# Side-chain swaps in a minibinder against a PadR family regulator

The target is a bacterial PadR family transcriptional regulator.

Target sequence: MADTNILKHLPLTEATYYILLALVAPKHGYAVMQDAEDISQGTIRLAPGTLYGALSTLENNGLISMVGKEGRRKIYQITETGIRVLLGQIQRMEIMLQSAAKNFDLWQERTAEEESHD

Starting binder sequence: SEERKRRRLREYAEAFARVFKRASKEDQEKVKEIIRKAAEEPGSDIKERIRRQQRSLLAAIREQEGAVALLLLLAIQLLAAMLALL

Structure prediction before any mutation:
Amino acid sequence: MADTNILKHLPLTEATYYILLALVAPKHGYAVMQDAEDISQGTIRLAPGTLYGALSTLENNGLISMVGKEGRRKIYQITETGIRVLLGQIQRMEIMLQSAAKNFDLWQERTAEEESHD
Amino acid sequence: SEERKRRRLREYAEAFARVFKRASKEDQEKVKEIIRKAAEEPGSDIKERIRRQQRSLLAAIREQEGAVALLLLLAIQLLAAMLALL
């Protein structure tokens, strides 16, 4: 059964996707910034202002929560709702890839047929 | 960096252990069975075996909720951290 409560959060931006993925383990904001860059292989680089804005929005929406503090640093982690949203985004991306692969398969078959006639 | 890769490995392992310890016995057994099944696939290349395990765990997550889903996500991230060190 589709969870309509998560659909309002989809689709995620690329940056938000990597932030949620990084927060599967608890960590503070600077670690999220580093991990998002590493996990995305450098395709996403977060400025501090963008990072804090995204963290605030995700917390207000209930997708992450503060689970502790280390000195003055807040420690965040993905919530149960956030996990469902993250998995929903992954499903959307799988559909995109399947669509692209289907088109490439048809193109590959026609190219092979044309080469055999030559 | 190497330090960041080792930090992530520790973080995912510690997070997994903490969540696992607090999970119900039913959830613990379900997670163990799913991970065991994902690890059964034969293969000679260690990196390819790890990637295949990740795909198997991701497929299994679709039918899971709560602690089980979180534990499987942590396992996938732990495997990713291991790949980064190989």
């Amino acid at each position: 059964m589709a969870d309509t409560n998560i659909l309002k959060h989809l689709p995620l931006t690329e940056a938000t996707y990597y932030i949620l993925l990084a927060l599967v383990a608890p960590k503070h904001g600077y670690a999220v910034m580093q991990d998002a860059e590493d996990i995305s292989q450098g395709t996403i680089r977060l400025a501090p202002g963008t990072l804090y804005g995204a963290l605030s929005t995700l917390e207000n929406n209930g997708l992450i929560s503060m689970v502790g503090k280390e000195g003055r640093r807040k420690i965040y982690q993905i919530t149960e709702t956030g996990i469902r949203v993250l998995l929903g985004q992954i499903q959307r991306m799988e559909i995109m890839l399947q669509s692209a692969a289907k088109n490439f398969d048809l193109w590959q078959e026609r190219t092979a047929e044309e080469e055999s006639h030559d | 960096s190497e330090e960041r890769k080792r930090r992530r490995l520790r973080e995912y392992a510690e997070a997994f252990a903490r969540v696992f310890k607090r999970a119900s016995k039913e959830d613990q057994e379900k997670v163990k069975e799913i991970i065991r099944k994902a690890a059964e696939e034969p293969g000679s290349d260690i990196k390819e075996r790890i990637r295949r395990q990740q795909r198997s765990l991701l497929a299994a997550i679709r039918e899971q909720e709560g602690a089980v889903a979180l534990l499987l996500l942590l396992a996938i991230q732990l495997l990713a951290a291991m790949l980064a060190l190989l």

All structures and outcomes here are computed predictions, not laboratory measurements.

## 1. p.Leu74Ala

After p.Leu74Ala, the binder is predicted to bind more loosely than its parent sequence, the starting design. Leu74, in the binder's fourth helix, rests against the target's Val24 and Ala25, whereas alanine only grazes Val24. In this sequence, the lost hydrophobic contact apparently goes uncompensated, and leucine stays.

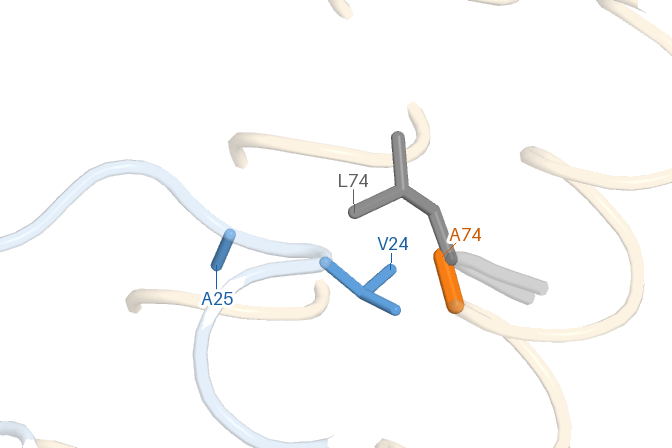
The p.Leu74Ala swap beside target Val24 and Ala25, with the old side chain gray, the new one orange and target residues blue. Each close-up shows one of several predicted models, with close polar atoms joined by dashes; a bond that most other predictions lack is treated as absent in the text.

## 2. p.Leu73Ile

Predicted affinity following p.Leu73Ile is about unchanged. Leu73, also in helix 4, meets target Val24 and Ile83. Isoleucine keeps Val24 but trades Ile83 for Leu87, while binder Leu70 gains contact with Val24. These hydrophobic exchanges seem to balance, and the swap is not adopted.

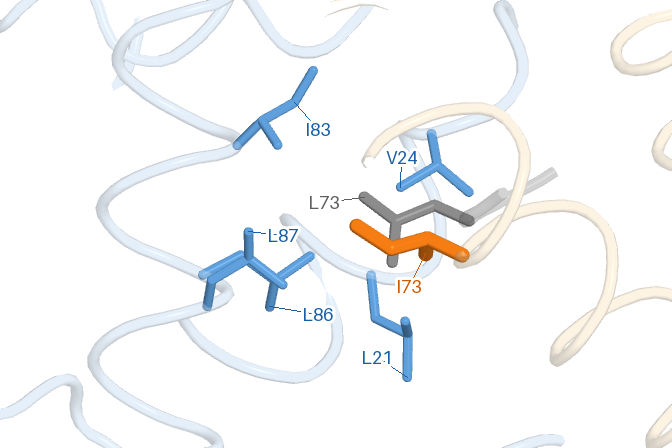
The p.Leu73Ile swap with target Leu21, Val24, Ile83, Leu86 and Leu87.

## 3. p.Gln77Met

The p.Gln77Met variant is predicted to be a stronger binder than the parent sequence. Gln77 in helix 4 lies against target Leu21 and hydrogen-bonds to its backbone. Methionine gives up that bond but contacts both Leu21 and Ile39, suggesting that a flexible nonpolar chain suits this site better than an amide. This candidate becomes the parent sequence.

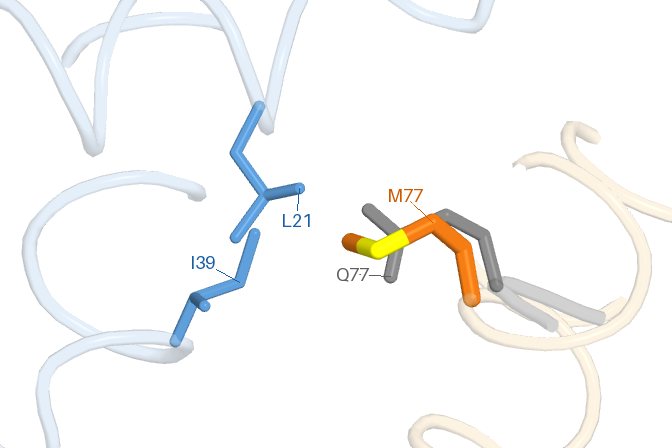
The p.Gln77Met swap with target Leu21 and Ile39.

## 4. p.Arg4Ala

Taken alone, p.Arg4Ala is expected to make the binder hold the target less tightly. Arg4, in the binder's first helix, leans on target Gln34 and forms a salt bridge with Asp38. Alanine has neither the reach nor the charge for this and merely brushes Asp38. Arginine is retained.

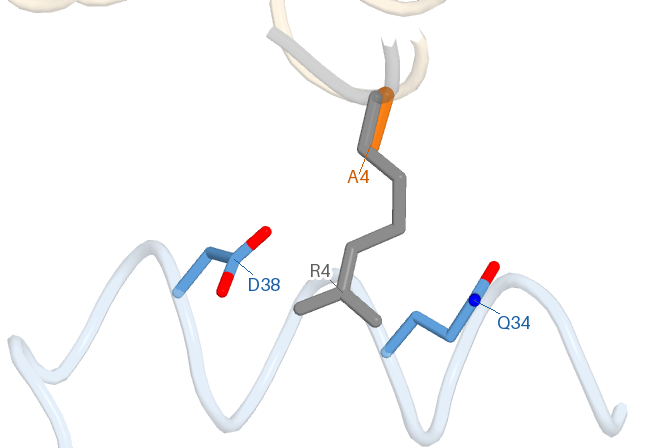
The p.Arg4Ala swap with target Gln34 and Asp38.

## 5. p.Arg4Gly

In the model, p.Arg4Gly leaves affinity for the target lower. Glycine makes no lasting contact in place of arginine's interactions with target Gln34 and Asp38. It also tends to destabilize helices, but since alanine loses ground too, the missing arginine side chain is the simpler explanation. The swap is dropped.

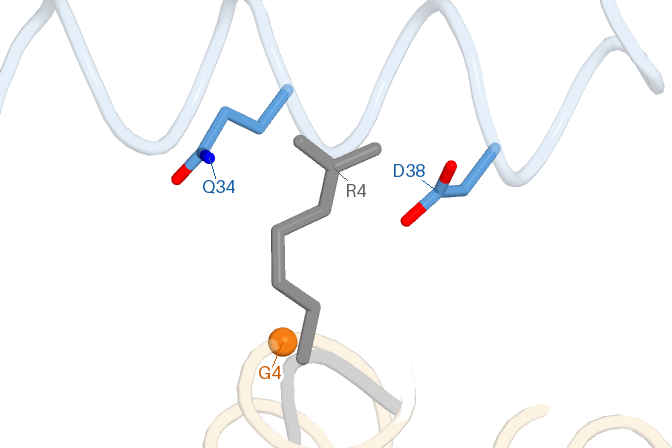
The p.Arg4Gly swap with target Gln34 and Asp38.

## 6. p.Arg62Glu

After p.Arg62Glu, the binder is predicted to bind more loosely. Arg62 in helix 3 pairs with target Glu94, while glutamate has no stable partner. Binder Glu65 now sits near the like-charged target Glu80, and in helix 1, Arg4 loses its packing against target Gln34 and Arg7 its salt bridge to Asp35. Reversing the charge plausibly unsettles the whole pose, and the parent sequence stands.

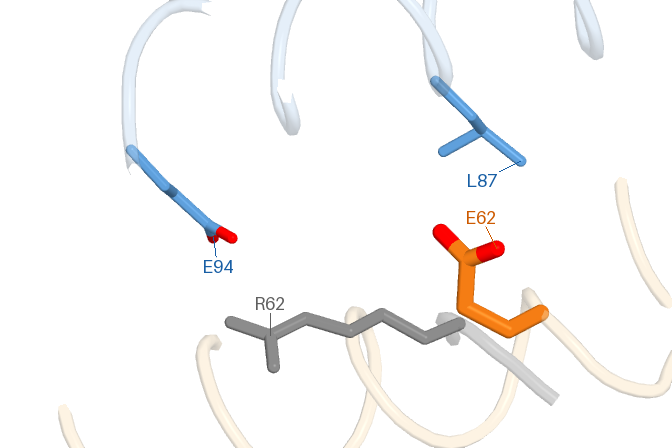
The p.Arg62Glu swap with target Leu87 and Glu94.

## 7. p.Ala69Phe

Computed affinity following p.Ala69Phe is much lower. Ala69 in helix 4 only skims target Ile83 and Leu87. With phenylalanine, the model cannot place the binder reliably, so there are no new contacts to interpret. A rigid ring may be too bulky here despite the hydrophobic surroundings. The candidate is discarded.

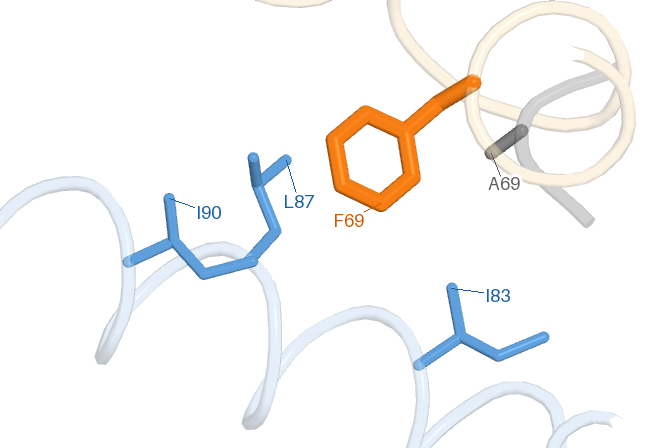
The p.Ala69Phe swap with target Ile83, Leu87 and Ile90.

## 8. p.Tyr12Asp

The p.Tyr12Asp variant is predicted to be a far weaker binder than the parent sequence. Tyr12 in helix 1 covers target Ala25, whereas aspartate scarcely reaches Ala25 and Lys27. Binder Met77 gains target Val24, but the salt bridges from Arg7 to target Asp35 and from Arg8 to target Asp38 disappear. A short, charged side chain seems a poor substitute for a ring that may help seat this helix. Tyrosine stays.

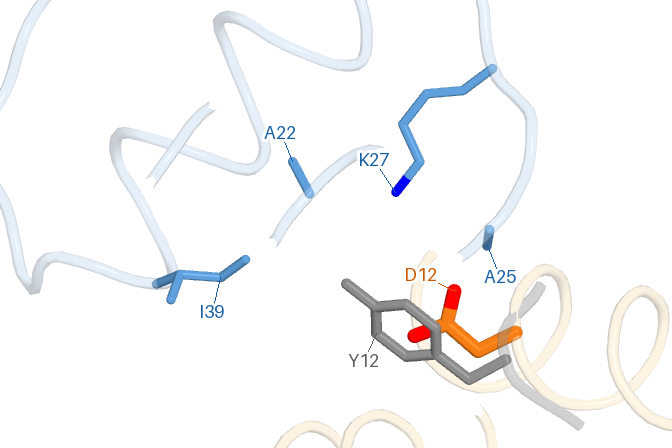
The p.Tyr12Asp swap with target Ala22, Ala25, Lys27 and Ile39.

## 9. p.Met77Tyr

Taken alone, p.Met77Tyr is expected to make binding much less tight. Methionine fits against target Leu21 and Ile39, but the tyrosine candidate yields no dependable model of the complex. The site probably accommodates slender, flexible chains such as methionine or glutamine more readily than a broad ring. Methionine is kept.

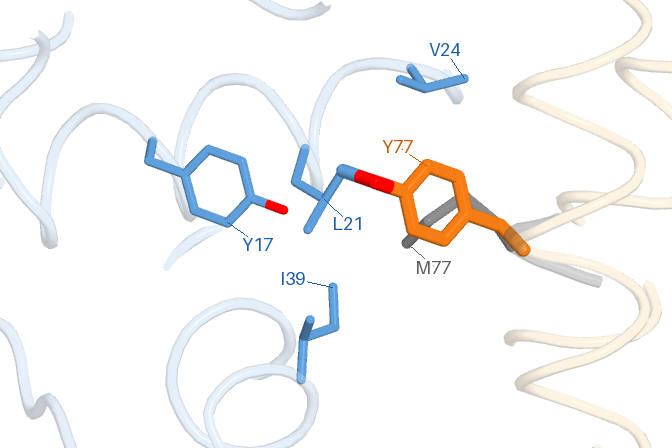
The p.Met77Tyr swap with target Tyr17, Leu21, Val24 and Ile39.

## 10. p.Arg62Lys + p.Ala69Gln

It would seem from the prediction that p.Arg62Lys + p.Ala69Gln leaves affinity higher. Lysine preserves the salt bridge to target Glu94. Glutamine settles against target Ile83, which alanine hardly reached, perhaps because it can bend where phenylalanine cannot. Binder Met77 also gains target Val24. Neither swap is tested separately, so the credit belongs to the pair, and both enter the parent sequence.

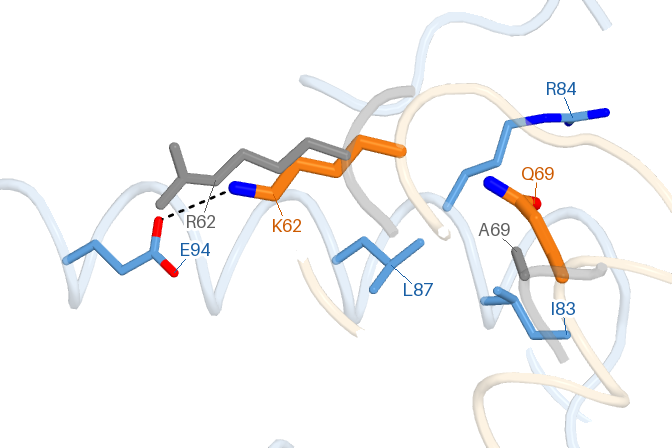
The p.Arg62Lys + p.Ala69Gln swaps with target Ile83, Arg84, Leu87 and Glu94.

## 11. p.Glu65Lys

After p.Glu65Lys, the binder is predicted to bind about as before. Position 65 lies in a binder loop, and neither glutamate nor lysine engages the target consistently from there. That probably explains why reversing the charge matters so little, and the parent sequence is unchanged.

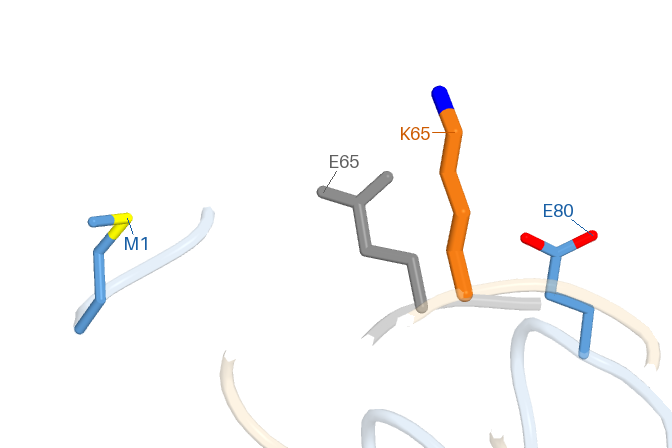
The p.Glu65Lys swap with target Met1 and Glu80.

## 12. p.Leu73Met

Modelled affinity following p.Leu73Met turns out lower. Methionine keeps leucine's contact with target Val24 and shifts from Ile83 to Leu87. Isoleucine made the same shift without penalty in an earlier parent sequence, so that alone does not explain the decline. A branched side chain may fit this surface better. Leucine remains.

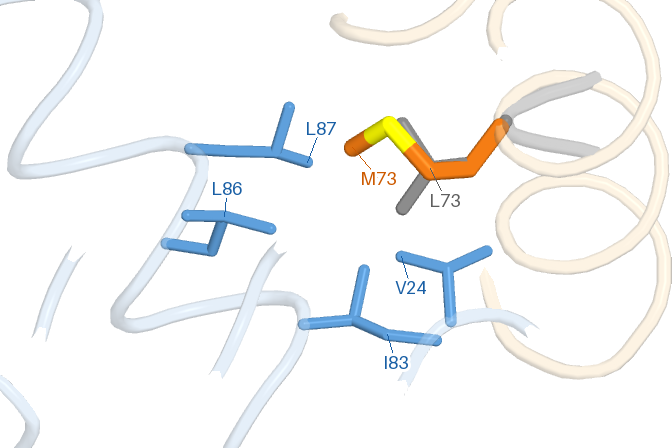
The p.Leu73Met swap with target Val24, Ile83, Leu86 and Leu87.

## 13. p.Leu74Ala

The p.Leu74Ala variant of the current parent sequence is predicted to be a stronger binder. As in candidate 1, leucine's contacts with target Val24 and Ala25 shrink to a light touch on Val24. This time, however, binder Tyr12 gains hydrogen bonds to the backbone of target Leu21 and Ala22 and rests against Val24.

With Lys62, Gln69 and Met77 now present, the smaller residue may let the tyrosine settle closer to the target. The same swap can thus have opposite effects in different sequences. Ala74 is carried forward.

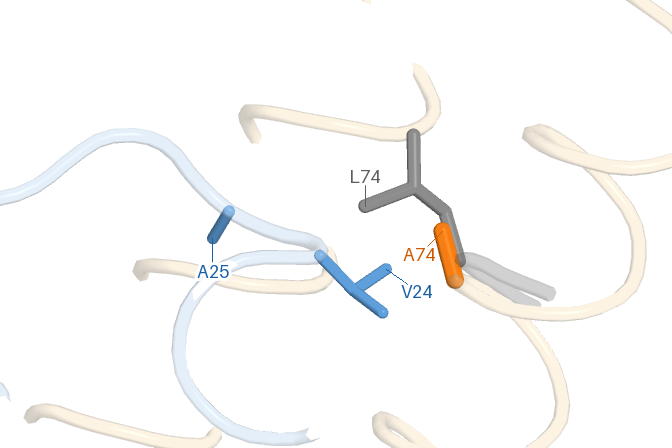
The p.Leu74Ala swap with target Val24 and Ala25.

## 14. p.Glu11Asp

Taken alone, p.Glu11Asp is expected to make the binder hold the target more tightly than the parent sequence does. Both acids at this helix 1 position form a salt bridge with target Lys27 and sit near the like-charged Asp35. Elsewhere, binder Arg4 gains a hydrogen bond to the backbone of target Gln34, while Arg8 loses its packing against Asp38. The shorter chain may adjust how the helix sits, though the contacts give no clear cause. Asp11 joins the parent sequence.

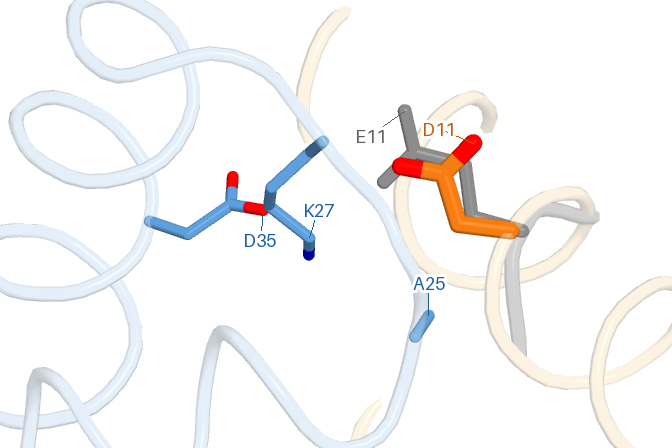
The p.Glu11Asp swap with target Ala25, Lys27 and Asp35.

## 15. p.Leu70Ile

In the model, p.Leu70Ile leaves affinity lower. Both residues contact target Ile83 from helix 4, but with isoleucine, binder Leu73 loses target Leu86 and binder Met77 loses target Ile39. Branching next to the backbone may nudge the helix enough to disturb these neighbors. The swap is not kept.

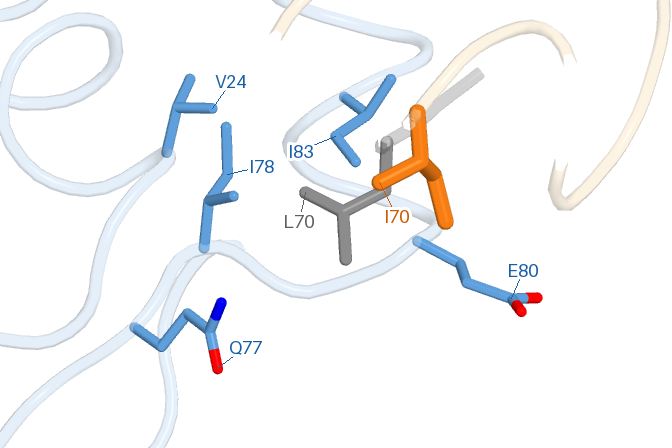
The p.Leu70Ile swap with target Val24, Gln77, Ile78, Glu80 and Ile83.

## 16. p.Leu70Val + p.Ala74Val

After p.Leu70Val + p.Ala74Val, the binder is predicted to bind far more loosely. Val70 still meets target Ile83, and Val74 touches target Val24 more fully than alanine does. However, binder Leu73 loses target Leu86, Asp11 loses its salt bridge to target Lys27, and Arg4 loses its hydrogen bond to the target's Gln34 backbone. Valine's branching close to the backbone may distort the fit of helix 4, but the effect cannot be assigned to either swap. Both are dropped.

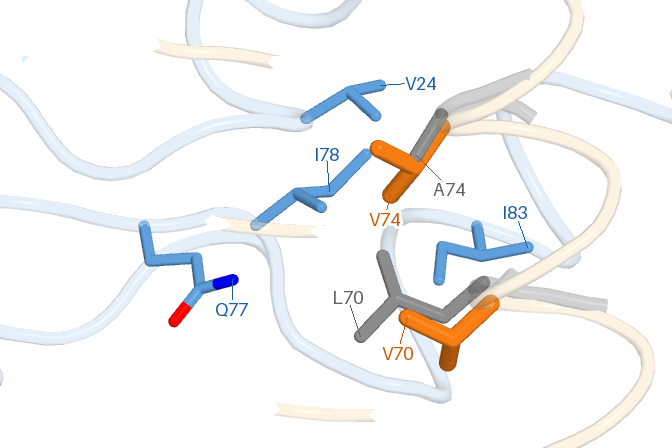
The p.Leu70Val + p.Ala74Val swaps with target Val24, Gln77, Ile78 and Ile83.

## 17. p.Ala15Trp

Predicted affinity following p.Ala15Trp is much lower. Ala15 in helix 1 sits against target Ala25. Tryptophan keeps that contact, reaches the target's Pro26 and Gln77, and hydrogen-bonds to its Val24 backbone. Yet binder Arg7 loses its hydrogen bond to target Gln34 and moves away from Lys27, and binder Arg8 loses target Ile39. The large ring may lever the helix out of place, outweighing its local gains. Alanine is retained.

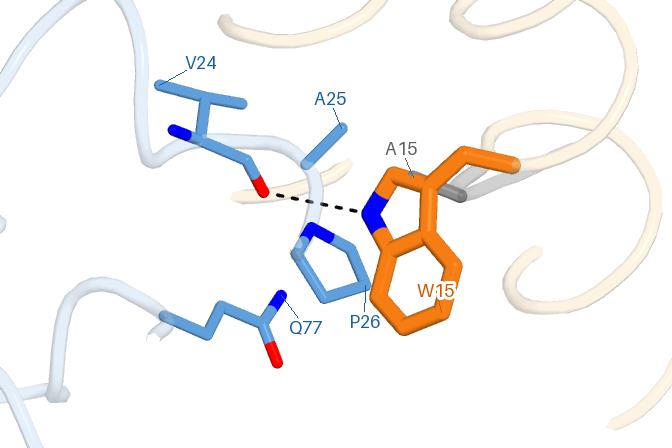
The p.Ala15Trp swap with target Val24, Ala25, Pro26 and Gln77.

## 18. p.Tyr12Ser + p.Ile61Ala

The p.Tyr12Ser + p.Ile61Ala variant is predicted to be a far weaker binder than the parent sequence. Serine forfeits tyrosine's hydrogen bonds to the backbone of target Leu21 and Ala22, along with its packing against Val24 and Ala25. Alanine in helix 3 loses isoleucine's hold on target Leu87. Binder Arg4 gains a salt bridge to target Glu37, but those from Arg8 to target Asp38 and from Asp11 to target Lys27 vanish. Both shortened side chains may contribute to the decline, and neither is adopted.

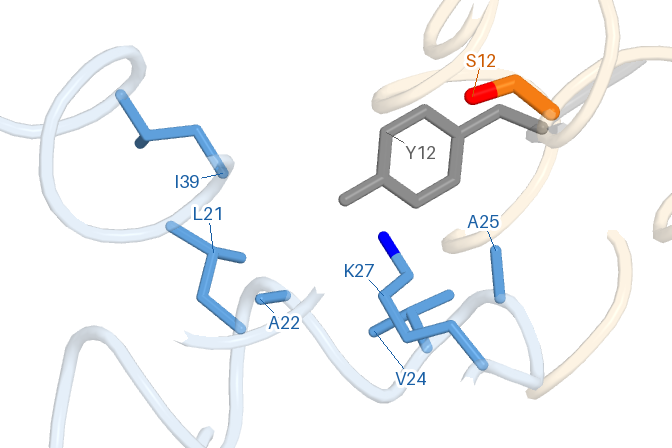
The p.Tyr12Ser swap with target Leu21, Ala22, Val24, Ala25, Lys27 and Ile39.

## The resulting design and what the target favors

The best design is candidate 14, which carries p.Glu11Asp + p.Arg62Lys + p.Ala69Gln + p.Leu74Ala + p.Gln77Met. It is predicted to bind far better than the starting design, and its interface is modelled with confidence.

Final binder sequence: SEERKRRRLRDYAEAFARVFKRASKEDQEKVKEIIRKAAEEPGSDIKERIRRQQRSLLAAIKEQEGAVQLLLLAAIMLLAAMLALL

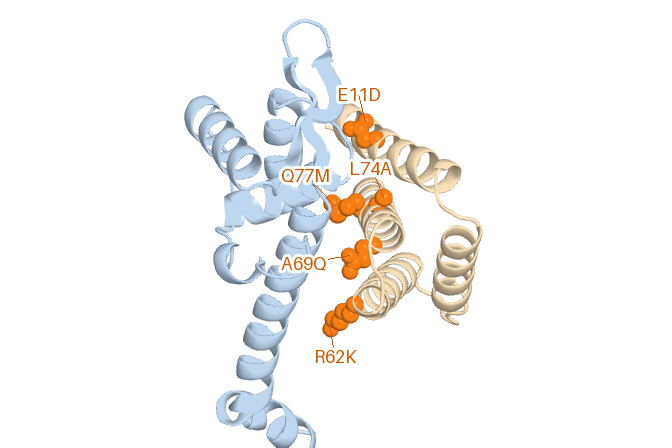
The whole final complex, with the target pale blue, the binder pale orange and the side chains that differ from the start shown as orange spheres.

The predictions favor a binder that covers the target's hydrophobic surface and matches the charges around it. In helix 1, Arg4, Arg7 and Arg8 provide long, positive side chains for the target's Gln34, Asp35 and Asp38, and Asp11 offers a short acid to target Lys27. Tyr12 supplies both a ring for target Val24 and Ala25 and a hydroxyl for the nearby backbone, while position 15 does better small.

In helix 3, Leu58 and Ile61 cover target Ile90 and Leu87, although neither is tested alone, and position 62 favors a positive charge facing target Glu94. In helix 4, the models prefer leucine at 70 against target Ile83, leucine or isoleucine at 73, and flexible methionine at 77 against target Leu21, Val24 and Ile39. Gln69 is favored together with Lys62, and Ala74 only in the later sequence, where Tyr12 makes closer contact.

The predictions argue against aromatic rings at 15, 69 and 77, short side chains at 4 and 12, an acid at 62, methionine at 73 and branching next to the backbone at 70. Added local contact is not enough when a swap disturbs the rest of the interface.